The target is a phospholipase from Oceanobacillus luteolus: MNRAPINGRGWCIFPGYRWCGPGCNGPGYPTNAVDACCMRHDLCLQQGRDRCYCDYMFLECLRPYLDGPYPENRHARLMYHTIRLKTKFTCR

The starting binder is a nanobody, numbered sequentially along its chain: QVQLQESGGGLVQAGDSLRLSCTTSGSTFSRLDMGWFRQAPGEEREFGASIFAGGNAFYADSVKGRFTISRDNAKNTVYLQMNSLKAEDTAVYYCAATYGLRIFRPSDYDYWGQGTQVTVSS

Backbone model:
């Protein structure tokens, strides 16, 4: 079968995620709401859209999850602040 | 704490459209993940459609292309637009909500409405 190997997900930066991280590109449904934001971001980039646009949309997707008690909320905060800093220096 | 109230159910003919609404109270709606489930007589409650607070929507295969879930944070309301209704869509439709960040199974949801009947006559 010509399916990508399981390690084709690369290095997902959080346990149990499918879409968050370099080389972490699915396949399959996201495992949680924050992973869904990563999926939309990955698909945005795969469609050849402007990287800064995809990054801004990613930040907007994460905003509802920044304040909450679950581990996924902390993951959202980490990614939000990292990407916001990146966009500050690399996007106009 | 979170209270959900569905509306918009009723009796329609096959091929018709119907829009369900679910209004929330007692919470921060903009952080809630929302879903619609349905239960036909004698069957288990099944996933229909769901939408994360971040805007991503997902659908059961049986309704994909016919149903659209959307949310209006200003009105604390989630909608289910149901087009091209079929007799097999007849069920009690339940609105559900969670802060738990997972949205595909009934066990993922903490808060439930009382349900609204949708009946599609052929």

All structures and outcomes here are model predictions, not experimental results.

## Variant 1: p.Asn56Ser+p.Ile103Val

The binder's Asn56, in CDR2, lies against the target's Ala36 and Arg40 and hydrogen-bonds to the arginine, while Ile103 in CDR3 makes no steady contact. The predicted call on p.Asn56Ser+p.Ile103Val is that it enhances binding, and this becomes the parent sequence. Ser56 only grazes those two residues and Val103 has no steady partner, so the contacts do not explain the gain, and neither mutation can be singled out.

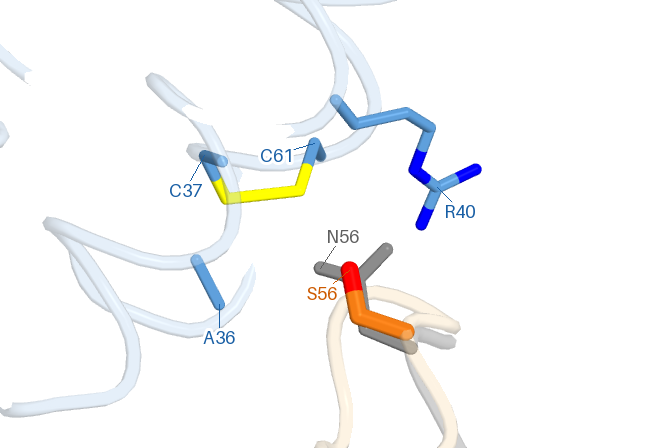
The p.Asn56Ser site, with the old side chain gray, the new one orange and target Ala36, Cys37, Arg40 and Cys61 blue. Only one of the repeated predictions is pictured each time, with dashes for its possible hydrogen bonds; some don't hold up in repeat predictions, and the text doesn't count them.

## Variant 2: p.Arg31Ser

Arg31 in CDR1 hydrogen-bonds to the backbone of target Asp67. The p.Arg31Ser variant's predicted affinity falls sharply. No reliable pose emerges; serine presumably lacks the reach and positive charge that suit an acidic loop.

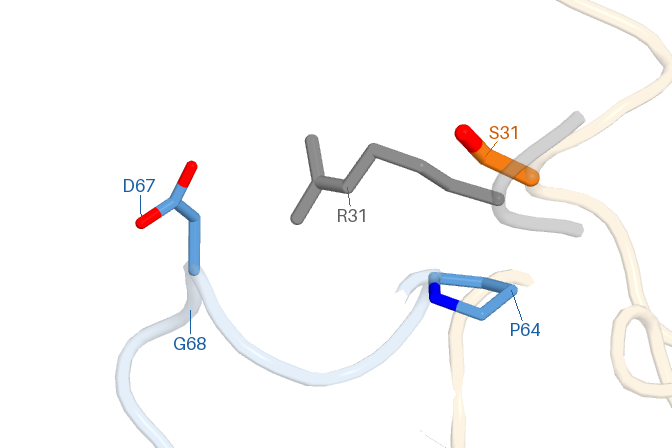
The p.Arg31Ser site beside target Pro64, Asp67 and Gly68.

## Variant 3: p.Asp33Glu

Asp33, also in CDR1, hydrogen-bonds to target Tyr65. For p.Asp33Glu, the computed binding verdict is much worse. Glutamate keeps the bond and rests against the tyrosine, while the binder's Arg102 trades contact with target Asn32 for a bond to the backbone of Thr31. The extra methylene may crowd the site, though the contacts hardly account for so large a loss.

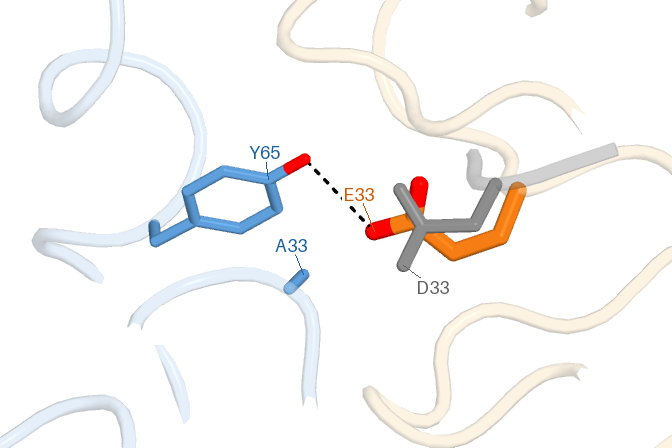
The p.Asp33Glu site with target Ala33 and Tyr65.

## Variant 4: p.Asp33Tyr+p.Gly55Ser

This pair replaces the binder's Asp33, the partner of target Tyr65, and Gly55, which just brushes target Arg40. Following p.Asp33Tyr+p.Gly55Ser, the complex is predicted to be less stable. Tyr33 meets Tyr65 without a hydrogen bond, and Ser55 makes no steady contact. The binder's Phe47 and Phe104 gain contacts along the target's Tyr29 to Asn32 loop, but Arg31 and Ala53 lose hydrogen bonds and Phe52 leaves Asn32, which suggests a shifted binder.

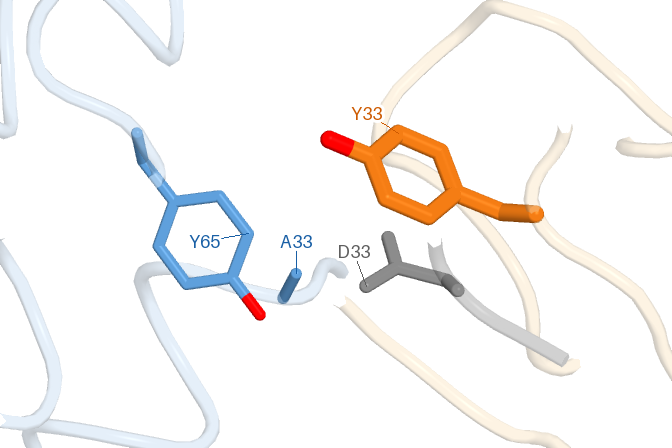
The p.Asp33Tyr site with target Ala33 and Tyr65.

## Variant 5: p.Leu101Phe

Leu101 in CDR3 sits among target Ala33, Tyr65, Tyr70 and Glu72, with a backbone-to-backbone hydrogen bond to Ala33. The prediction is that p.Leu101Phe reduces binding. Phenylalanine keeps all these contacts, though the binder's Arg31 loses its bond to target Asp67. The ring may fit less comfortably than leucine, but the evidence is thin.

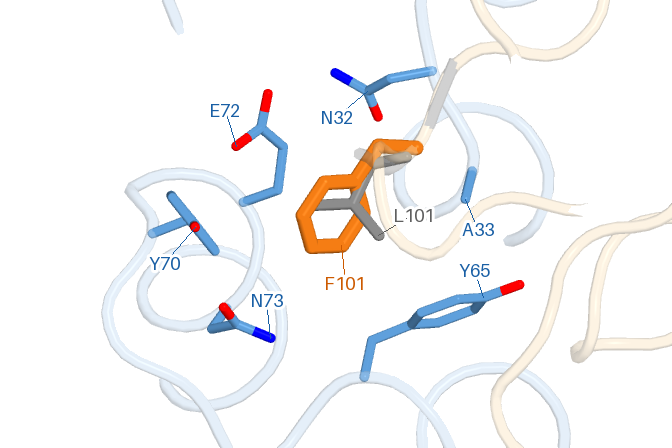
The p.Leu101Phe site among target Ala33, Tyr65, Tyr70 and Glu72.

## Variant 6: p.Gly54Ser+p.Leu101Phe

Here the same substitution of the binder's Leu101 accompanies one at Gly54, whose backbone hydrogen-bonds to target Arg40 and Tyr65. Predicted affinity is roughly maintained with p.Gly54Ser+p.Leu101Phe, and the parent sequence stays. Ser54 keeps both bonds and adds contact with target Cys61 and Tyr65, while Phe101 retains leucine's partners. The binder's Ser56 now bonds to Arg40, and Arg102 exchanges its salt bridge to target Glu72 for a bond to the Thr31 backbone. Given variant 5, serine appears to offset the cost of phenylalanine.

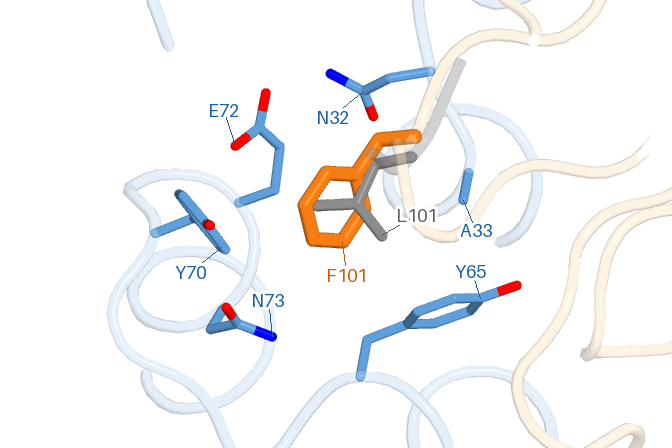
The p.Leu101Phe site in the double mutant, with target Ala33, Tyr65, Tyr70 and Glu72.

## Variant 7: p.Ser56Leu

In the parent sequence, Ser56 makes only glancing contact with target Ala36 and Arg40. Modelled binding worsens with p.Ser56Leu. Leucine settles against both residues, so the contacts offer no obvious reason.

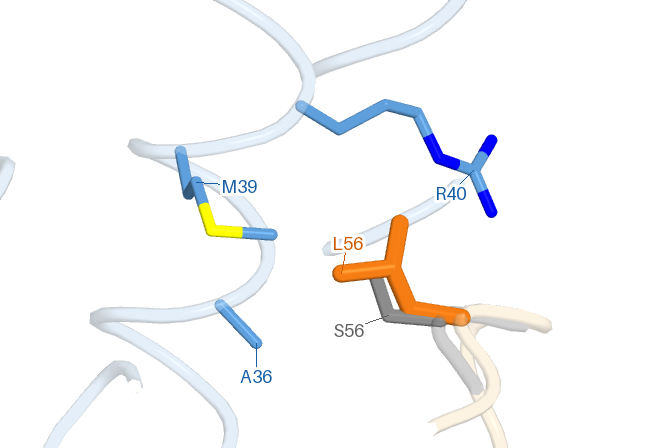
The p.Ser56Leu site with target Ala36, Met39 and Arg40.

## Variant 8: p.Asp33Tyr

Now p.Asp33Tyr alone replaces the binder's hydrogen-bond partner for target Tyr65. The predicted complex is far less stable and has no dependable pose. Since glutamate also fares badly, this position probably needs a short carboxylate. Ser55 apparently softens the loss in variant 4, for reasons that are unclear.

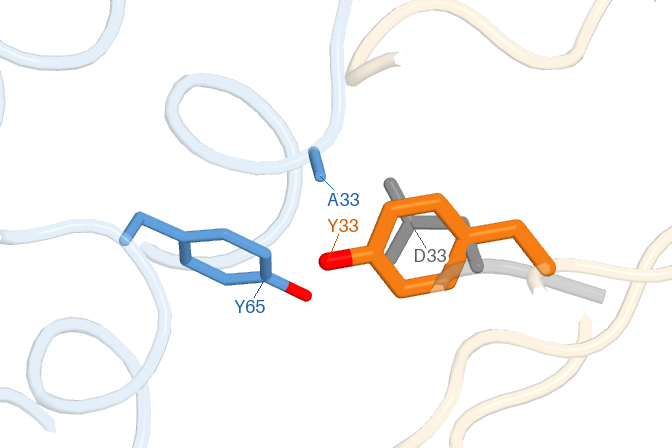
The lone p.Asp33Tyr mutation beside target Ala33 and Tyr65.

## Variant 9: p.Arg31Phe

The mutation p.Arg31Phe puts a ring where the binder's arginine bonds to the backbone of target Asp67. The predicted call is greatly reduced binding. Phe31 lies on target Pro64 instead. With serine, this suggests that the position needs charge as well as size.

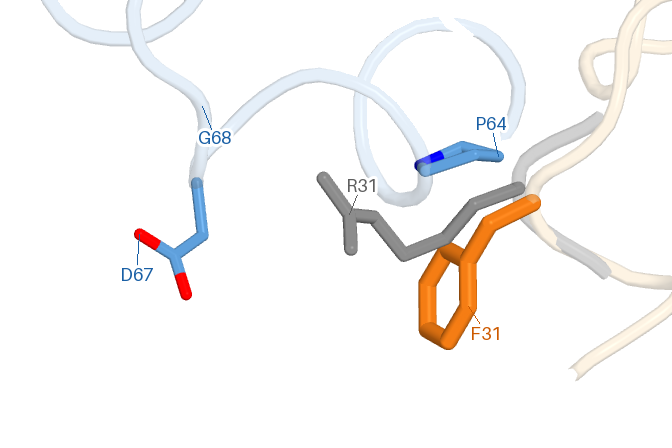
The p.Arg31Phe site near target Pro64, Asp67 and Gly68.

## Variant 10: p.Gly54Ser

The binder's Gly54, with its backbone bonds to target Arg40 and Tyr65, now changes alone. The p.Gly54Ser variant's predicted affinity increases, making it the new parent sequence. Serine preserves both bonds and reaches target Cys61, probably filling a small gap, and the binder's Ser56 gains a bond to Arg40. Arg31 loses its bond to target Asp67, so that bond alone cannot explain the arginine's value.

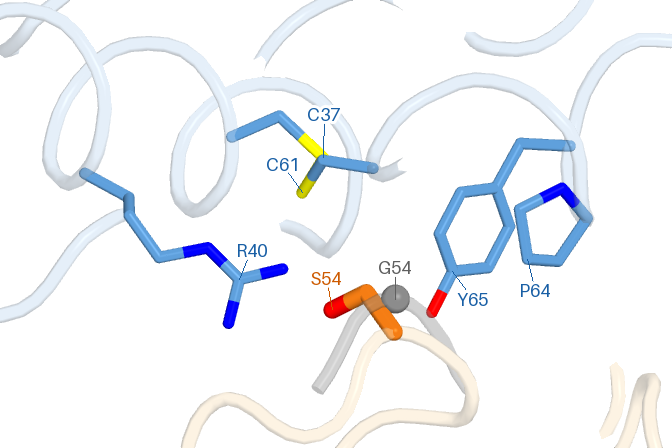
The p.Gly54Ser site with target Arg40, Cys61, Pro64 and Tyr65.

## Variant 11: p.Arg102Leu

Arg102 in CDR3 bonds to the backbone of target Thr31, lies along Asn32 and forms a salt bridge with Glu72. The computed verdict on p.Arg102Leu is much poorer binding. The model cannot place the binder with confidence, plausibly because leucine supplies neither polar interaction.

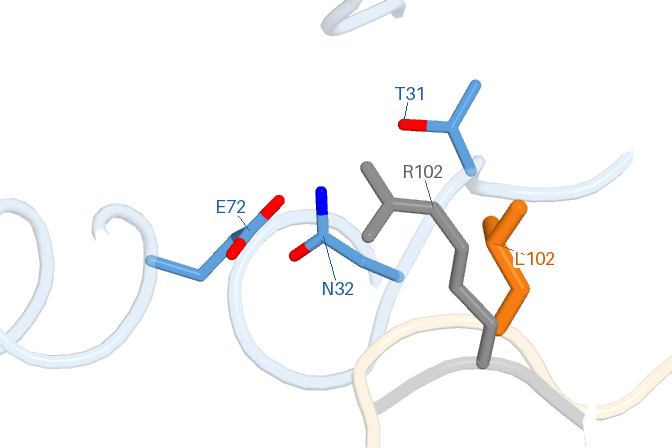
The p.Arg102Leu variant laid onto the parent's pose, with target Thr31, Asn32 and Glu72.

## Variant 12: p.Phe104Arg

Phe104 in CDR3 rests on target Tyr29. Following p.Phe104Arg, the modelled complex is much less stable. Arginine still touches the tyrosine, but a flexible, charged chain is probably a poor substitute for a nonpolar ring.

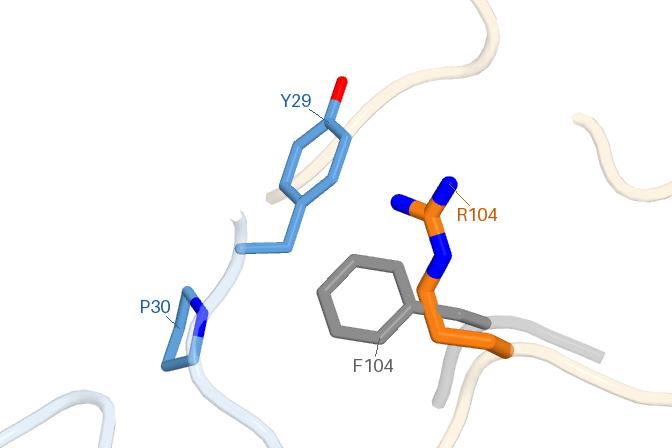
The p.Phe104Arg site with target Tyr29 and Pro30.

## Variant 13: p.Ser54Tyr+p.Gly100Ala

The binder's Ser54 touches target Cys61 and bonds through its backbone to Arg40 and Tyr65, while Gly100 in CDR3 only skims target Tyr70. Together, p.Ser54Tyr+p.Gly100Ala is predicted to reduce binding severely. No trustworthy pose results. Tyrosine may overfill the space at 54, or alanine may distort CDR3; the two cannot be separated.

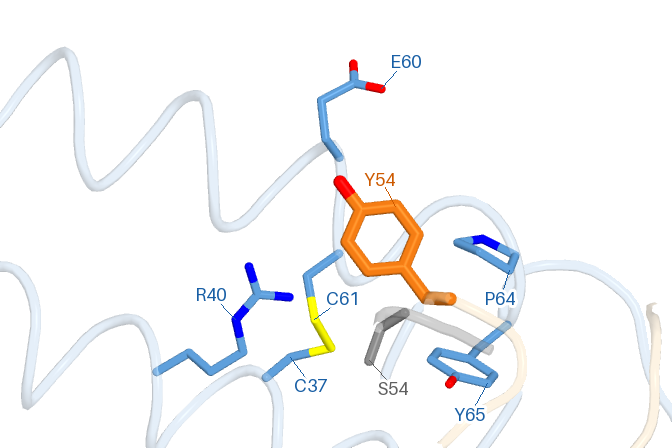
The p.Ser54Tyr site with target Arg40, Cys61, Pro64 and Tyr65.

## Variant 14: p.Phe104Asp

With p.Phe104Asp, a carboxylate replaces the binder's ring on target Tyr29. Predicted affinity drops steeply, and the pose is uncertain. Both charges now fare poorly here, which points to a need for nonpolar, perhaps aromatic, surface.

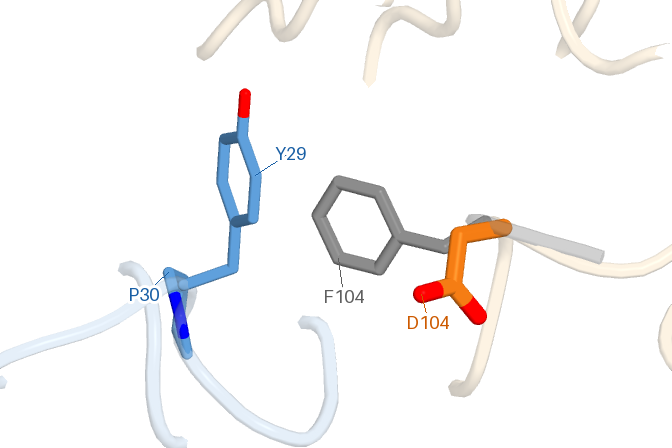
The p.Phe104Asp site with target Tyr29 and Pro30.

## Variant 15: p.Phe58Lys

Phe58 in CDR2 covers target Tyr29, Pro30, Ala36 and Met39. Modelled binding for p.Phe58Lys is far worse. There is no convincing pose, probably because lysine brings a charge to a largely hydrophobic patch and covers less of it.

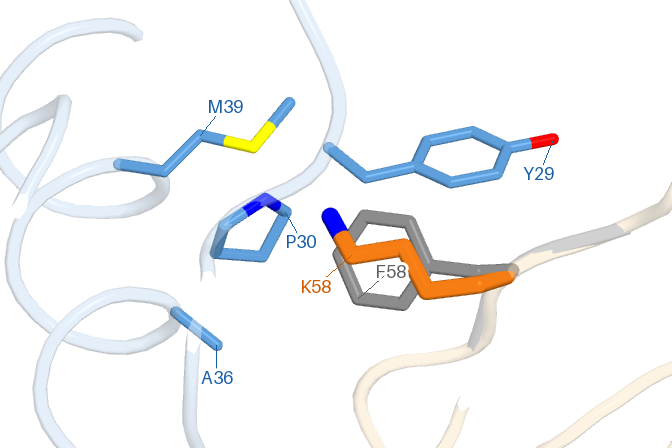
The p.Phe58Lys variant laid onto the parent's pose, with target Tyr29, Pro30, Ala36 and Met39.

## Variant 16: p.Ser56Leu

This time p.Ser56Leu enters a parent sequence carrying Ser54, in which Ser56 hydrogen-bonds to target Arg40. The complex is predicted to be more stable, and the mutation is carried forward. Leucine contacts target Ala36, Arg40 and also Cys61. The binder's Arg31 regains its bond to target Asp67, while Ser54 loses its backbone bond to Arg40. The same mutation is unfavorable alongside Gly54 in variant 7, so Ser54 may position the loop for leucine to reach Cys61.

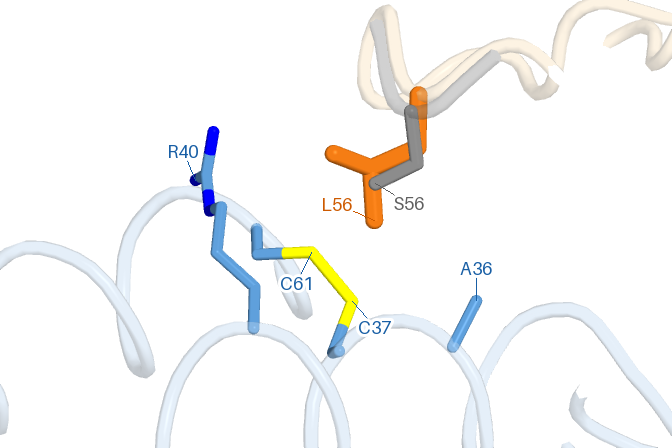
The p.Ser56Leu site with target Ala36, Cys37, Arg40 and Cys61.

## Variant 17: p.Ala53Trp+p.Leu101Arg

The binder's Ala53 touches target Pro64 and Tyr65 and bonds to Tyr65 through its backbone; Leu101 sits among target Ala33, Tyr65, Tyr70 and Glu72. The predicted call on p.Ala53Trp+p.Leu101Arg is reduced binding. Trp53 keeps the packing but loses the bond. Arg101 gains a salt bridge to Glu72 but gives up Tyr65 and Ala33, including the backbone bond. The binder's Ser54 draws closer to Pro64 and Tyr65, while Arg31 and Asp33 lose their hydrogen bonds. These losses probably outweigh the gains, though either mutation could be responsible.

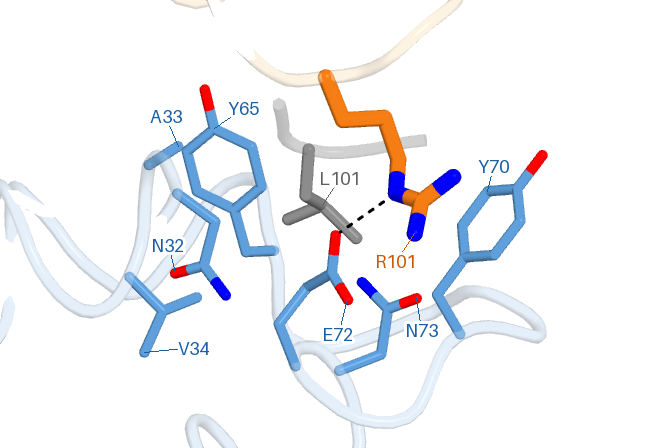
The p.Leu101Arg site with target Ala33, Tyr65, Tyr70 and Glu72.

## Variant 18: p.Leu56Thr+p.Leu101Gly

Two binder leucines change: Leu56, against target Ala36, Arg40 and Cys61, and Leu101, between target Ala33, Tyr65, Tyr70 and Glu72. Predicted affinity decreases greatly with p.Leu56Thr+p.Leu101Gly. No reliable pose remains. Both mutations remove nonpolar bulk, a likely cause, but their shares are unknown.

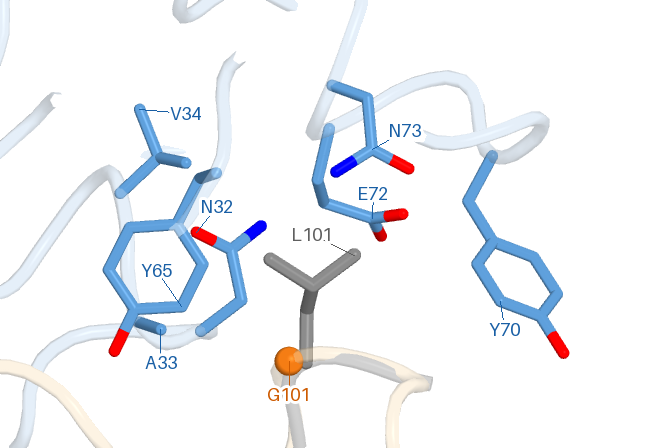
The p.Leu101Gly site with target Ala33, Tyr65, Tyr70 and Glu72.

## The resulting design

The best design is variant 16, which carries p.Gly54Ser+p.Asn56Leu+p.Ile103Val relative to the start. It has a confidently modelled interface and is predicted to bind far better than the starting nanobody.

Its sequence is: QVQLQESGGGLVQAGDSLRLSCTTSGSTFSRLDMGWFRQAPGEEREFGASIFASGLAFYADSVKGRFTISRDNAKNTVYLQMNSLKAEDTAVYYCAATYGLRVFRPSDYDYWGQGTQVTVSS

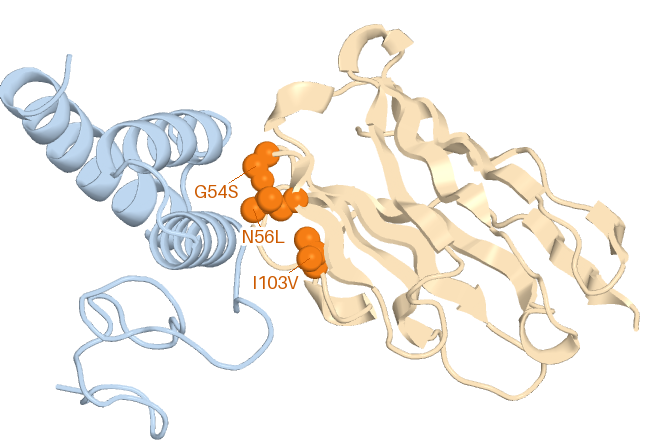
The final complex, with the target pale blue, the binder pale orange and side chains that differ from the start as orange spheres.

For this target, the predictions favor nonpolar contacts flanked by specific polar ones. Binder Phe58 and Phe104 supply rings against the patch around target Tyr29, Phe52 covers target Asn32, Ala33 and Ala36, and Leu101 fits between target Ala33, Tyr65 and Tyr70. Arginines at binder positions 31 and 102 pair with target Asp67 and Glu72. Target Tyr65 takes hydrogen bonds from the short Asp33 side chain and the backbones of Ala53 and Ser54. Near target Cys61, the predictions favor serine at binder position 54, and leucine at 56 only alongside that serine.

They disfavor replacing either arginine, enlarging Asp33, putting a charge at 58 or 104, or exchanging Leu101 for phenylalanine. Bulky residues at 53 and 54 and glycine at 101 also look risky, although they appear only in double mutants.